# Mutating a minibinder against a DUF1722 protein

The target was a DUF1722 domain-containing protein from unclassified Bacillota.

Target sequence: MNNEILTQVKTNLQNKNIPIKKIEQEWSKLKYAVLEKSPQLYNEIRQLLTVKVGYSRDEFLRLTELALTLDENTGYAVNALQHVWGYFKKLATDDERSEFEKKLRDYASGSESLSNIKEFLYKLSVKYQRAYLLKSYYFQSK

Starting binder: MFEGLSPELKRQVLSLIEELIKKGYSGEAIIDKTEAFLKEKIGSVPDNVEADVNAVTMERLFEN

In silico complex, binder last:
Amino acid sequence: MNNEILTQVKTNLQNKNIPIKKIEQEWSKLKYAVLEKSPQLYNEIRQLLTVKVGYSRDEFLRLTELALTLDENTGYAVNALQHVWGYFKKLATDDERSEFEKKLRDYASGSESLSNIKEFLYKLSVKYQRAYLLKSYYFQSK
Amino acid sequence: MFEGLSPELKRQVLSLIEELIKKGYSGEAIIDKTEAFLKEKIGSVPDNVEADVNAVTMERLFEN
Repeated sequence: MNNEILTQVKTNLQNKNIPIKKIEQEWSKLKYAVLEKSPQLYNEIRQLLTVKVGYSRDEFLRLTELALTLDENTGYAVNALQHVWGYFKKLATDDERSEFEKKLRDYASGSESLSNIKEFLYKLSVKYQRAYLLKSYYFQSK
Repeated sequence: MFEGLSPELKRQVLSLIEELIKKGYSGEAIIDKTEAFLKEKIGSVPDNVEADVNAVTMERLFEN
């Protein structure tokens, strides 16, 4: 499933002399898909991209592939869901917040799927026109 | 954008972000620096700062 994302990223960054701006564009779309797999790899990529000189497209792709091929980790997924929820906190109705909190608890207990929470958050991204999230690979990530 | 900040503080934040974009900082660095600025100015980091910074920097990131 994440193979399609990985193929797309590799295609988008296939030129060895790709400008840093293109790598940052891909990172903006990848960050929550990476965060839900590994906060460590998320932070490694952030650090790679905060250096203005000498970072490597190849290293970016390597770290991204490592993260995207990891199995689902409930705790890391919960953390990423909460980060994504931050895009709605000031906009969401009380009912939407209560639904998110319930789905999050149910996911943590094993009675709700990550896919269903992501579908809920995708619908909120459309409703509230959160362009950053709408461009993200997060909602198709597994 | 940056709802809940005073008009003056909002202007200062947007000016900071624009300066950091012009200096070539990554979106990640801009988030960190904006949060540090707000913590210094008002003692806390308001909710949604990352989201609002990403919205501003995204437009420049995808601009050609």

All structures and binding outcomes here were computed from models, not measured.

## Step 1: S26K and N54V

The starting binder, the first baseline, received S26->K and N54->V. S26 had grazed target E24, L49 and T50, while N54 had hydrogen-bonded to target Y87 and rested against Y132. In this mutant, predicted binding was greatly diminished, and the baseline stayed. No reliable complex emerged. Valine cannot make asparagine's hydrogen bond and lysine may have crowded the loop, but either could have been responsible.

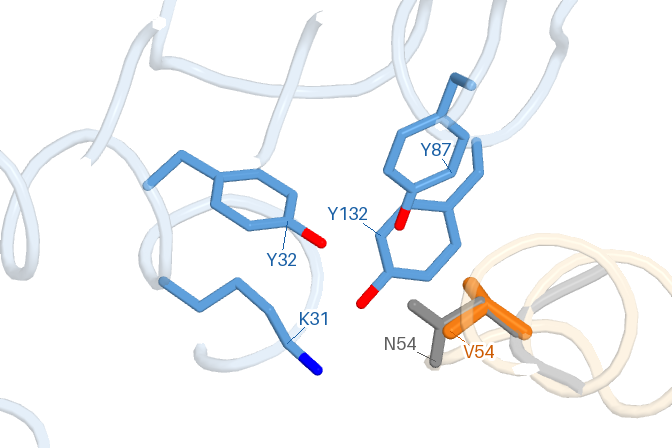
N54->V overlaid on the earlier pose near target Y87 and Y132, with the old side chain gray, the new one orange and target residues blue. These views use one predicted model apiece and draw its polar contacts as dashes; the text follows the consensus of the predictions, so the two can differ.

## Step 2: N48M and E50W

Binder N48 had leaned on target K90, and E50 had hydrogen-bonded to target Y32. Introducing N48->M and E50->W gave no real shift in predicted binding, so neither was kept. M48 spread across target Y87, K90 and L91, while W50 lay against Y32. Lost contacts with target A131 and Y132 may have offset the added nonpolar surface.

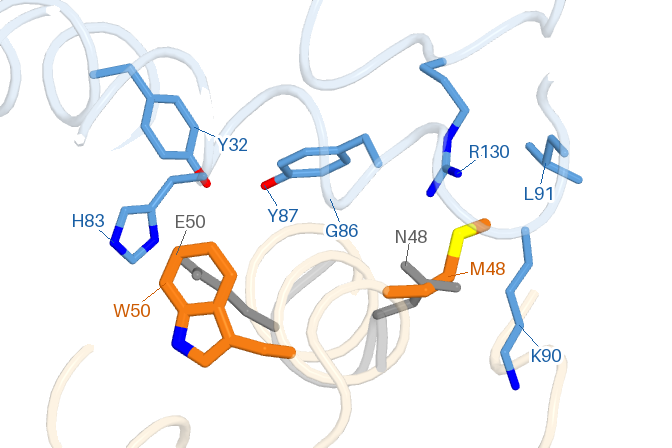
N48->M and E50->W with target Y32, Y87, K90 and L91.

## Step 3: M58W

One change, M58->W, was made where the binder's third helix met target A131, Y132 and K135. The predicted outcome was a decline in binding, and methionine stayed. Tryptophan touched the same residues, so the contacts did not readily explain the loss.

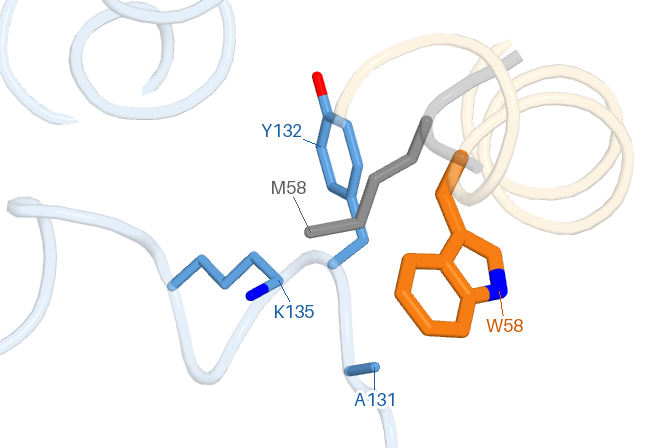
M58->W with target A131, Y132 and K135.

## Step 4: G24V and M58Q

G24->V altered a binder loop residue that had brushed target K52, and M58->Q altered the contact with target A131, Y132 and K135. The mutant's predicted binding was sharply diminished, and it was dropped. Its placement was uncertain. The loop may have needed glycine's flexibility, or glutamine may have been too polar.

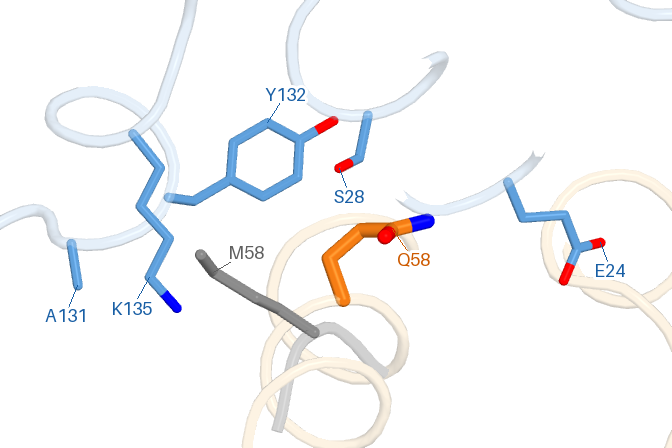
M58->Q with target A131, Y132 and K135.

## Step 5: K23W, D47E and E50Y

Binder K23 had skimmed target K52, D47 had formed a salt bridge with target K89, and E50 had hydrogen-bonded to Y32. Introducing K23->W, D47->E and E50->Y brought a steep predicted decline in binding, leaving the baseline unchanged. The model settled on no dependable arrangement, and the cause could not be traced to one mutation.

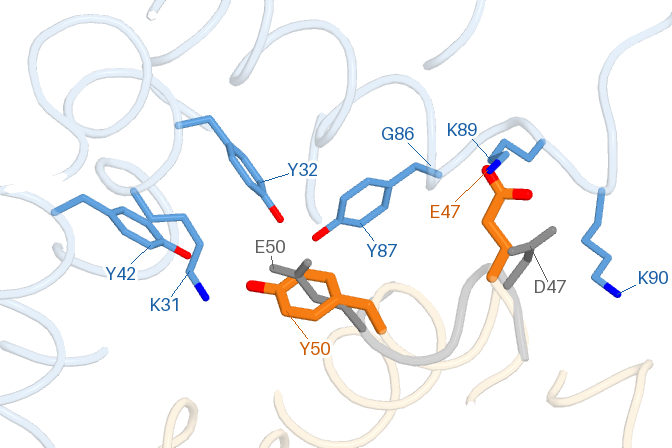
E50->Y and D47->E overlaid on the earlier pose near target Y32 and K89.

## Step 6: A29F and F62E

The binder received A29->F and F62->E. A29 had lightly touched target T50, and F62 had rested against target Q25 and K135. The predicted outcome was weaker binding, and both were discarded. The complex could not be modelled reliably; added bulk at 29 and the lost ring at 62 were both plausible causes.

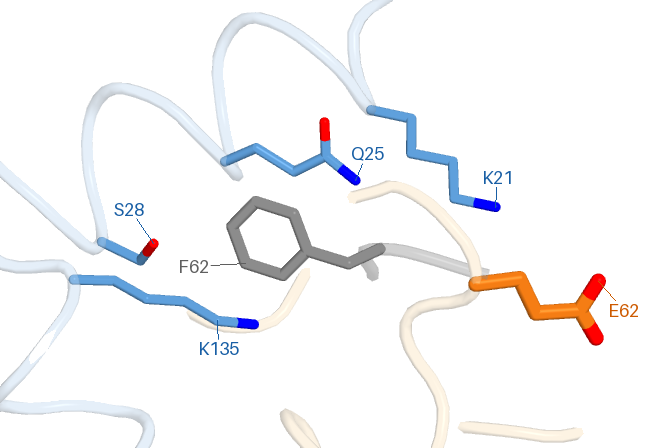
F62->E with target K21, Q25 and K135.

## Step 7: N48S and M58F

N48->S and M58->F changed the binder's contacts with target K90 and with A131, Y132 and K135, respectively. Predicted binding of the mutant was diminished, so the baseline held. S48 only grazed target G86 and K90, and F58 kept Y132 and K135 but lost A131. Thinner contact at either site may have contributed.

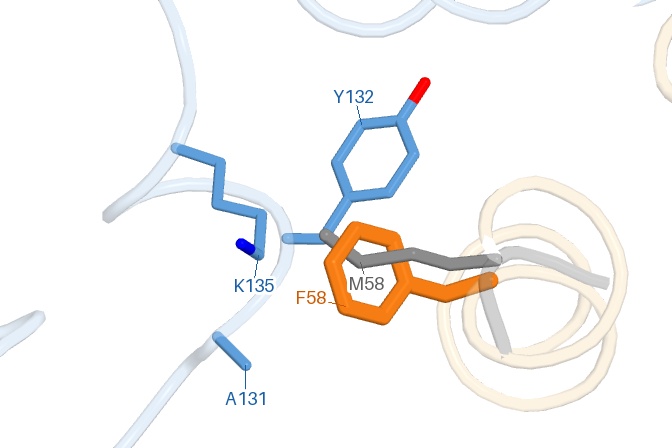
M58->F with target A131, Y132 and K135.

## Step 8: D47N and E63Q

Binder D47 had paired with target K89, and E63 had made a backbone hydrogen bond to target K21. Introducing D47->N and E63->Q produced a decline in predicted binding, and neither was retained. Both amides made only glancing contact with those lysines. Removing negative charge beside positive residues probably weakened the attraction.

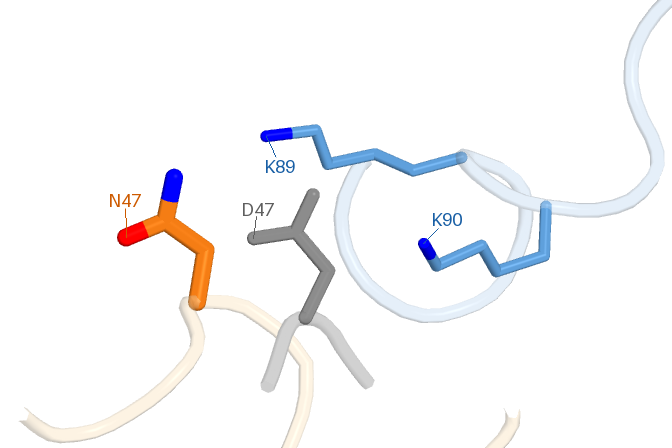
D47->N with target K89 and K90.

## Step 9: D47Y and M58E

The changes D47->Y and M58->E replaced the binder's salt bridge partner for target K89 and its contact with A131, Y132 and K135. The predicted outcome was a large decline in binding, and the baseline remained. No trustworthy pose was found. Losing the charge pair or placing an acid against a partly nonpolar patch could have been costly.

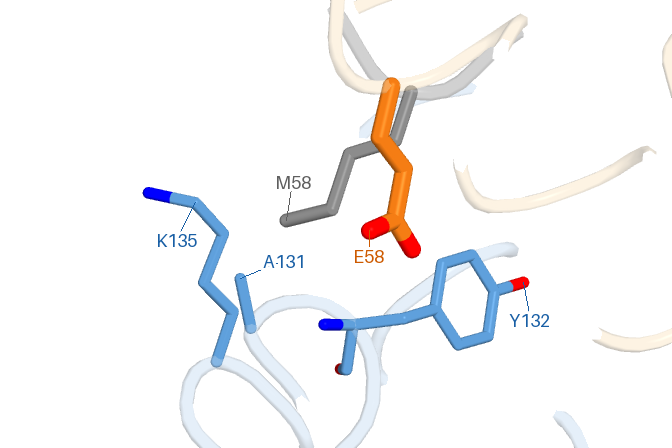
M58->E overlaid on the earlier pose near target A131, Y132 and K135.

## Step 10: E3D, A51L and L61M

This mutant carried E3->D, A51->L and L61->M. E3 had brushed target K90, A51 had sat against Y87, and L61 had contacted E24 and Q25, with a backbone hydrogen bond to the latter. Predicted binding was diminished, and the set was dropped. D3 remained peripheral, L51 additionally reached target Y32, and M61 only skimmed E24. Binder N54 switched its hydrogen bond from target Y87 to Y132, suggesting that the helix had shifted.

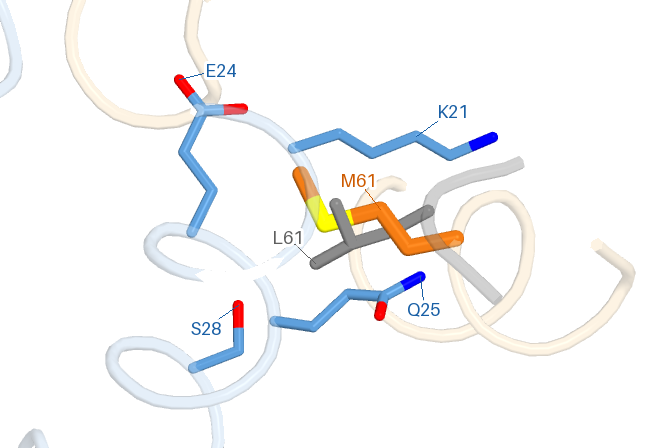
L61->M with target E24 and Q25.

## Step 11: D32E and N64Y

Binder D32 had formed a salt bridge with target R46, while N64 had no consistent partner. Introducing D32->E and N64->Y gave a severe predicted decline in binding, so neither was kept. The binder's position became uncertain. Glutamate preserved the charge, so its extra length may have mattered, though the tyrosine could also have been responsible.

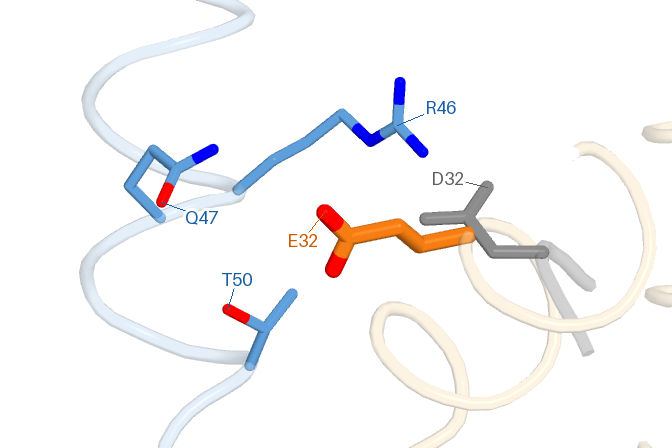
D32->E with target R46, Q47 and T50.

## Step 12: V13A

The change V13->A fell in the binder's first helix, at a residue without lasting target contact. The predicted outcome was an improvement in binding, and this became the baseline. Alanine also stayed clear of the target, but binder S26 gained a hydrogen bond to the backbone of target L49. The effect was presumably indirect, perhaps through how the binder's helices settled together.

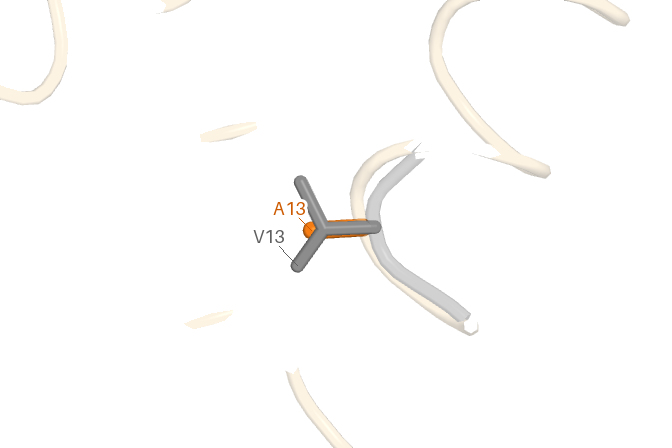
V13->A, with no target residue near enough to draw.

## Step 13: N48D, A51Q and N54E

Next came N48->D, A51->Q and N54->E. N48 had touched target G86 and K90, A51 had touched Y87, and N54 had hydrogen-bonded to Y87 while resting on Y132. The mutant's predicted binding was enhanced, and all three were carried forward. D48 formed a salt bridge with target K90. Q51 hydrogen-bonded to the backbone of target H83, and E54 to Y32 and Y132. Acids plausibly suited this lysine-rich surface, but no mutation could be credited alone.

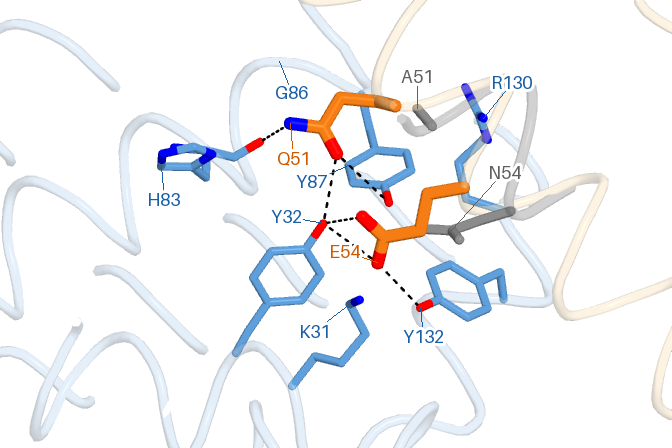
N54->E and A51->Q with target Y32, H83, Y87 and Y132.

## Step 14: F62R

Binder F62 now lay against target K21, E24 and Q25. Introducing F62->R gave essentially no shift in predicted binding, and phenylalanine stayed. Arginine reached target S28, Y132 and K135 instead, hydrogen-bonding to the first two. It apparently traded one set of contacts for another of similar value.

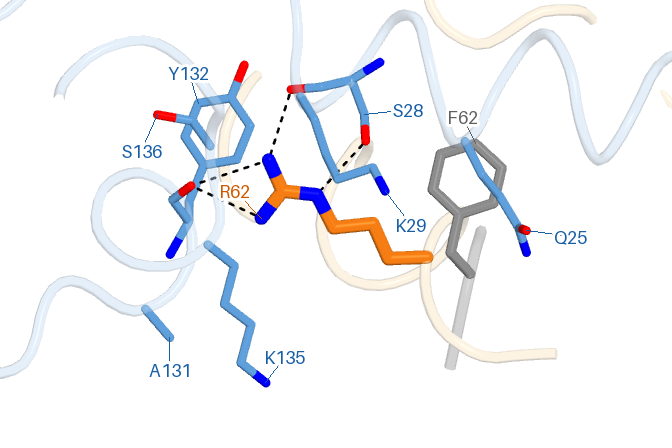
F62->R with target S28, Y132 and K135.

## Step 15: E3Y and Q51A

The binder received E3->Y and the reversion Q51->A. E3 had only grazed target K90, while Q51 had contacted G86 and Y87 and hydrogen-bonded to the H83 backbone. The predicted outcome was improved binding, giving a new baseline. Y3 lay against target K90, although D48 lost its salt bridge there. A51 kept Y87, and binder E54 gained a salt bridge to target K31 and a hydrogen bond to Y87. The ring may have covered the lysine's nonpolar stem, while alanine may have let the helix sit closer.

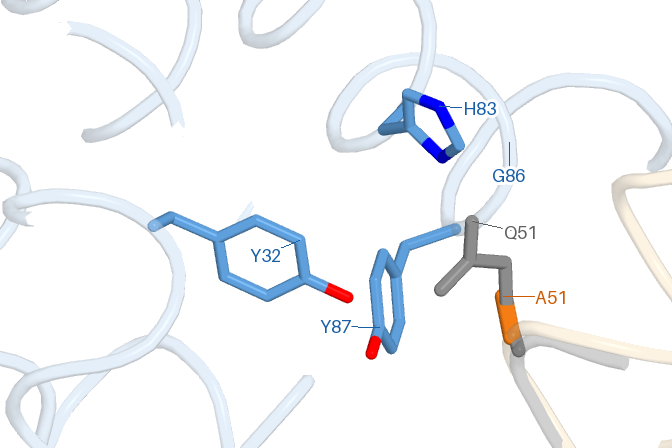
Q51->A with target H83, G86 and Y87.

## Step 16: E54N and M58W

E54->N and M58->W were combined. E54 had paired with target K31 and hydrogen-bonded to Y32, Y87 and Y132; M58 now touched S28 and Y132. Predicted binding of the mutant was enhanced, and it became the baseline. N54 hydrogen-bonded to target K31, Y87 and Y132, while W58 nestled among E24, W27, S28, K31 and Y132. Tryptophan had met a different patch in step 3, also alongside N54, so the mutations kept since then may have helped it reach a better site.

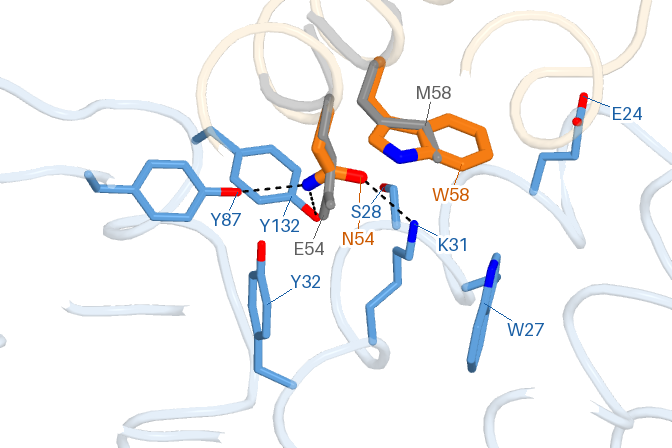
E54->N and M58->W with target W27, S28, K31, Y87 and Y132.

## Step 17: Y3F and F62R

Binder Y3 had contacted target K90 and L91, and F62 had contacted K21, E24 and Q25. Introducing Y3->F and F62->R left predicted binding about level, and the baseline stood. F3 kept both contacts, suggesting the hydroxyl was dispensable. R62 hydrogen-bonded to target S28, but its positive charge near K135 may have offset that.

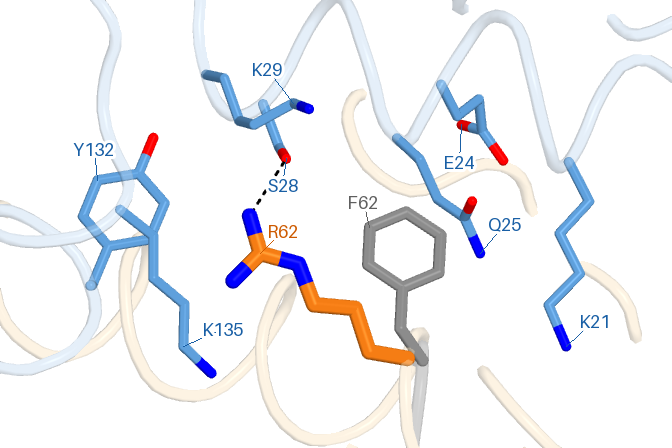
F62->R with target Q25, S28 and K135.

## What the predictions favor

The best design came from step 16, with a confidently modelled interface and far better predicted binding than the start. Its net mutations were E3->Y, V13->A, N48->D and M58->W.

Final binder: MFYGLSPELKRQALSLIEELIKKGYSGEAIIDKTEAFLKEKIGSVPDDVEADVNAVTWERLFEN

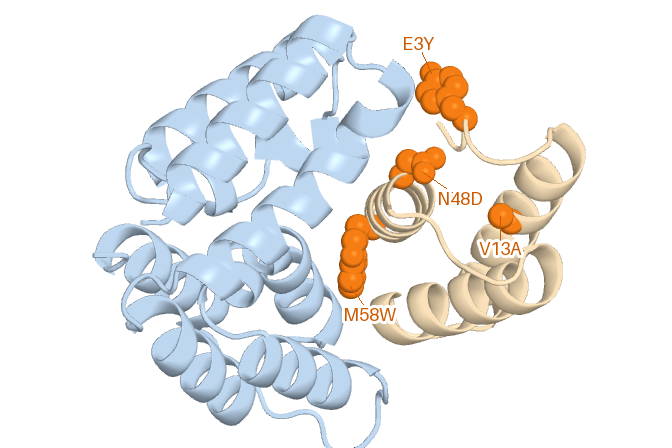
The final complex, with the target pale blue, the binder pale orange and side chains differing from the start as orange spheres.

The predictions favored acids at binder 28 and 32 facing target R46, with E28 also engaging W27 and K31, although E28 was never varied. Beside them, the small loop residues G24 and S26 hydrogen-bonded to target L49, T50 and K52. Away from the interface, alanine was preferred to valine at binder 13.

Along the third helix, the favored binder had aspartate at 48 beside target K90, alanine at 51 against G86 and Y87, and a hydrogen-bonding side chain at 54 among K31, Y87 and Y132. Tryptophan at 58 was favored only in the later design, where it reached target W27 and S28. An aromatic ring at 3 suited target K90 and L91, while 62 accepted phenylalanine or arginine.

The predictions argued for caution with bulk at binder 24, 26 and 29, a longer acid at 32, any replacement of D47, valine at 54, polar residues at 58 and an acid at 62. Each was tried only alongside other mutations, so these warnings remained tentative.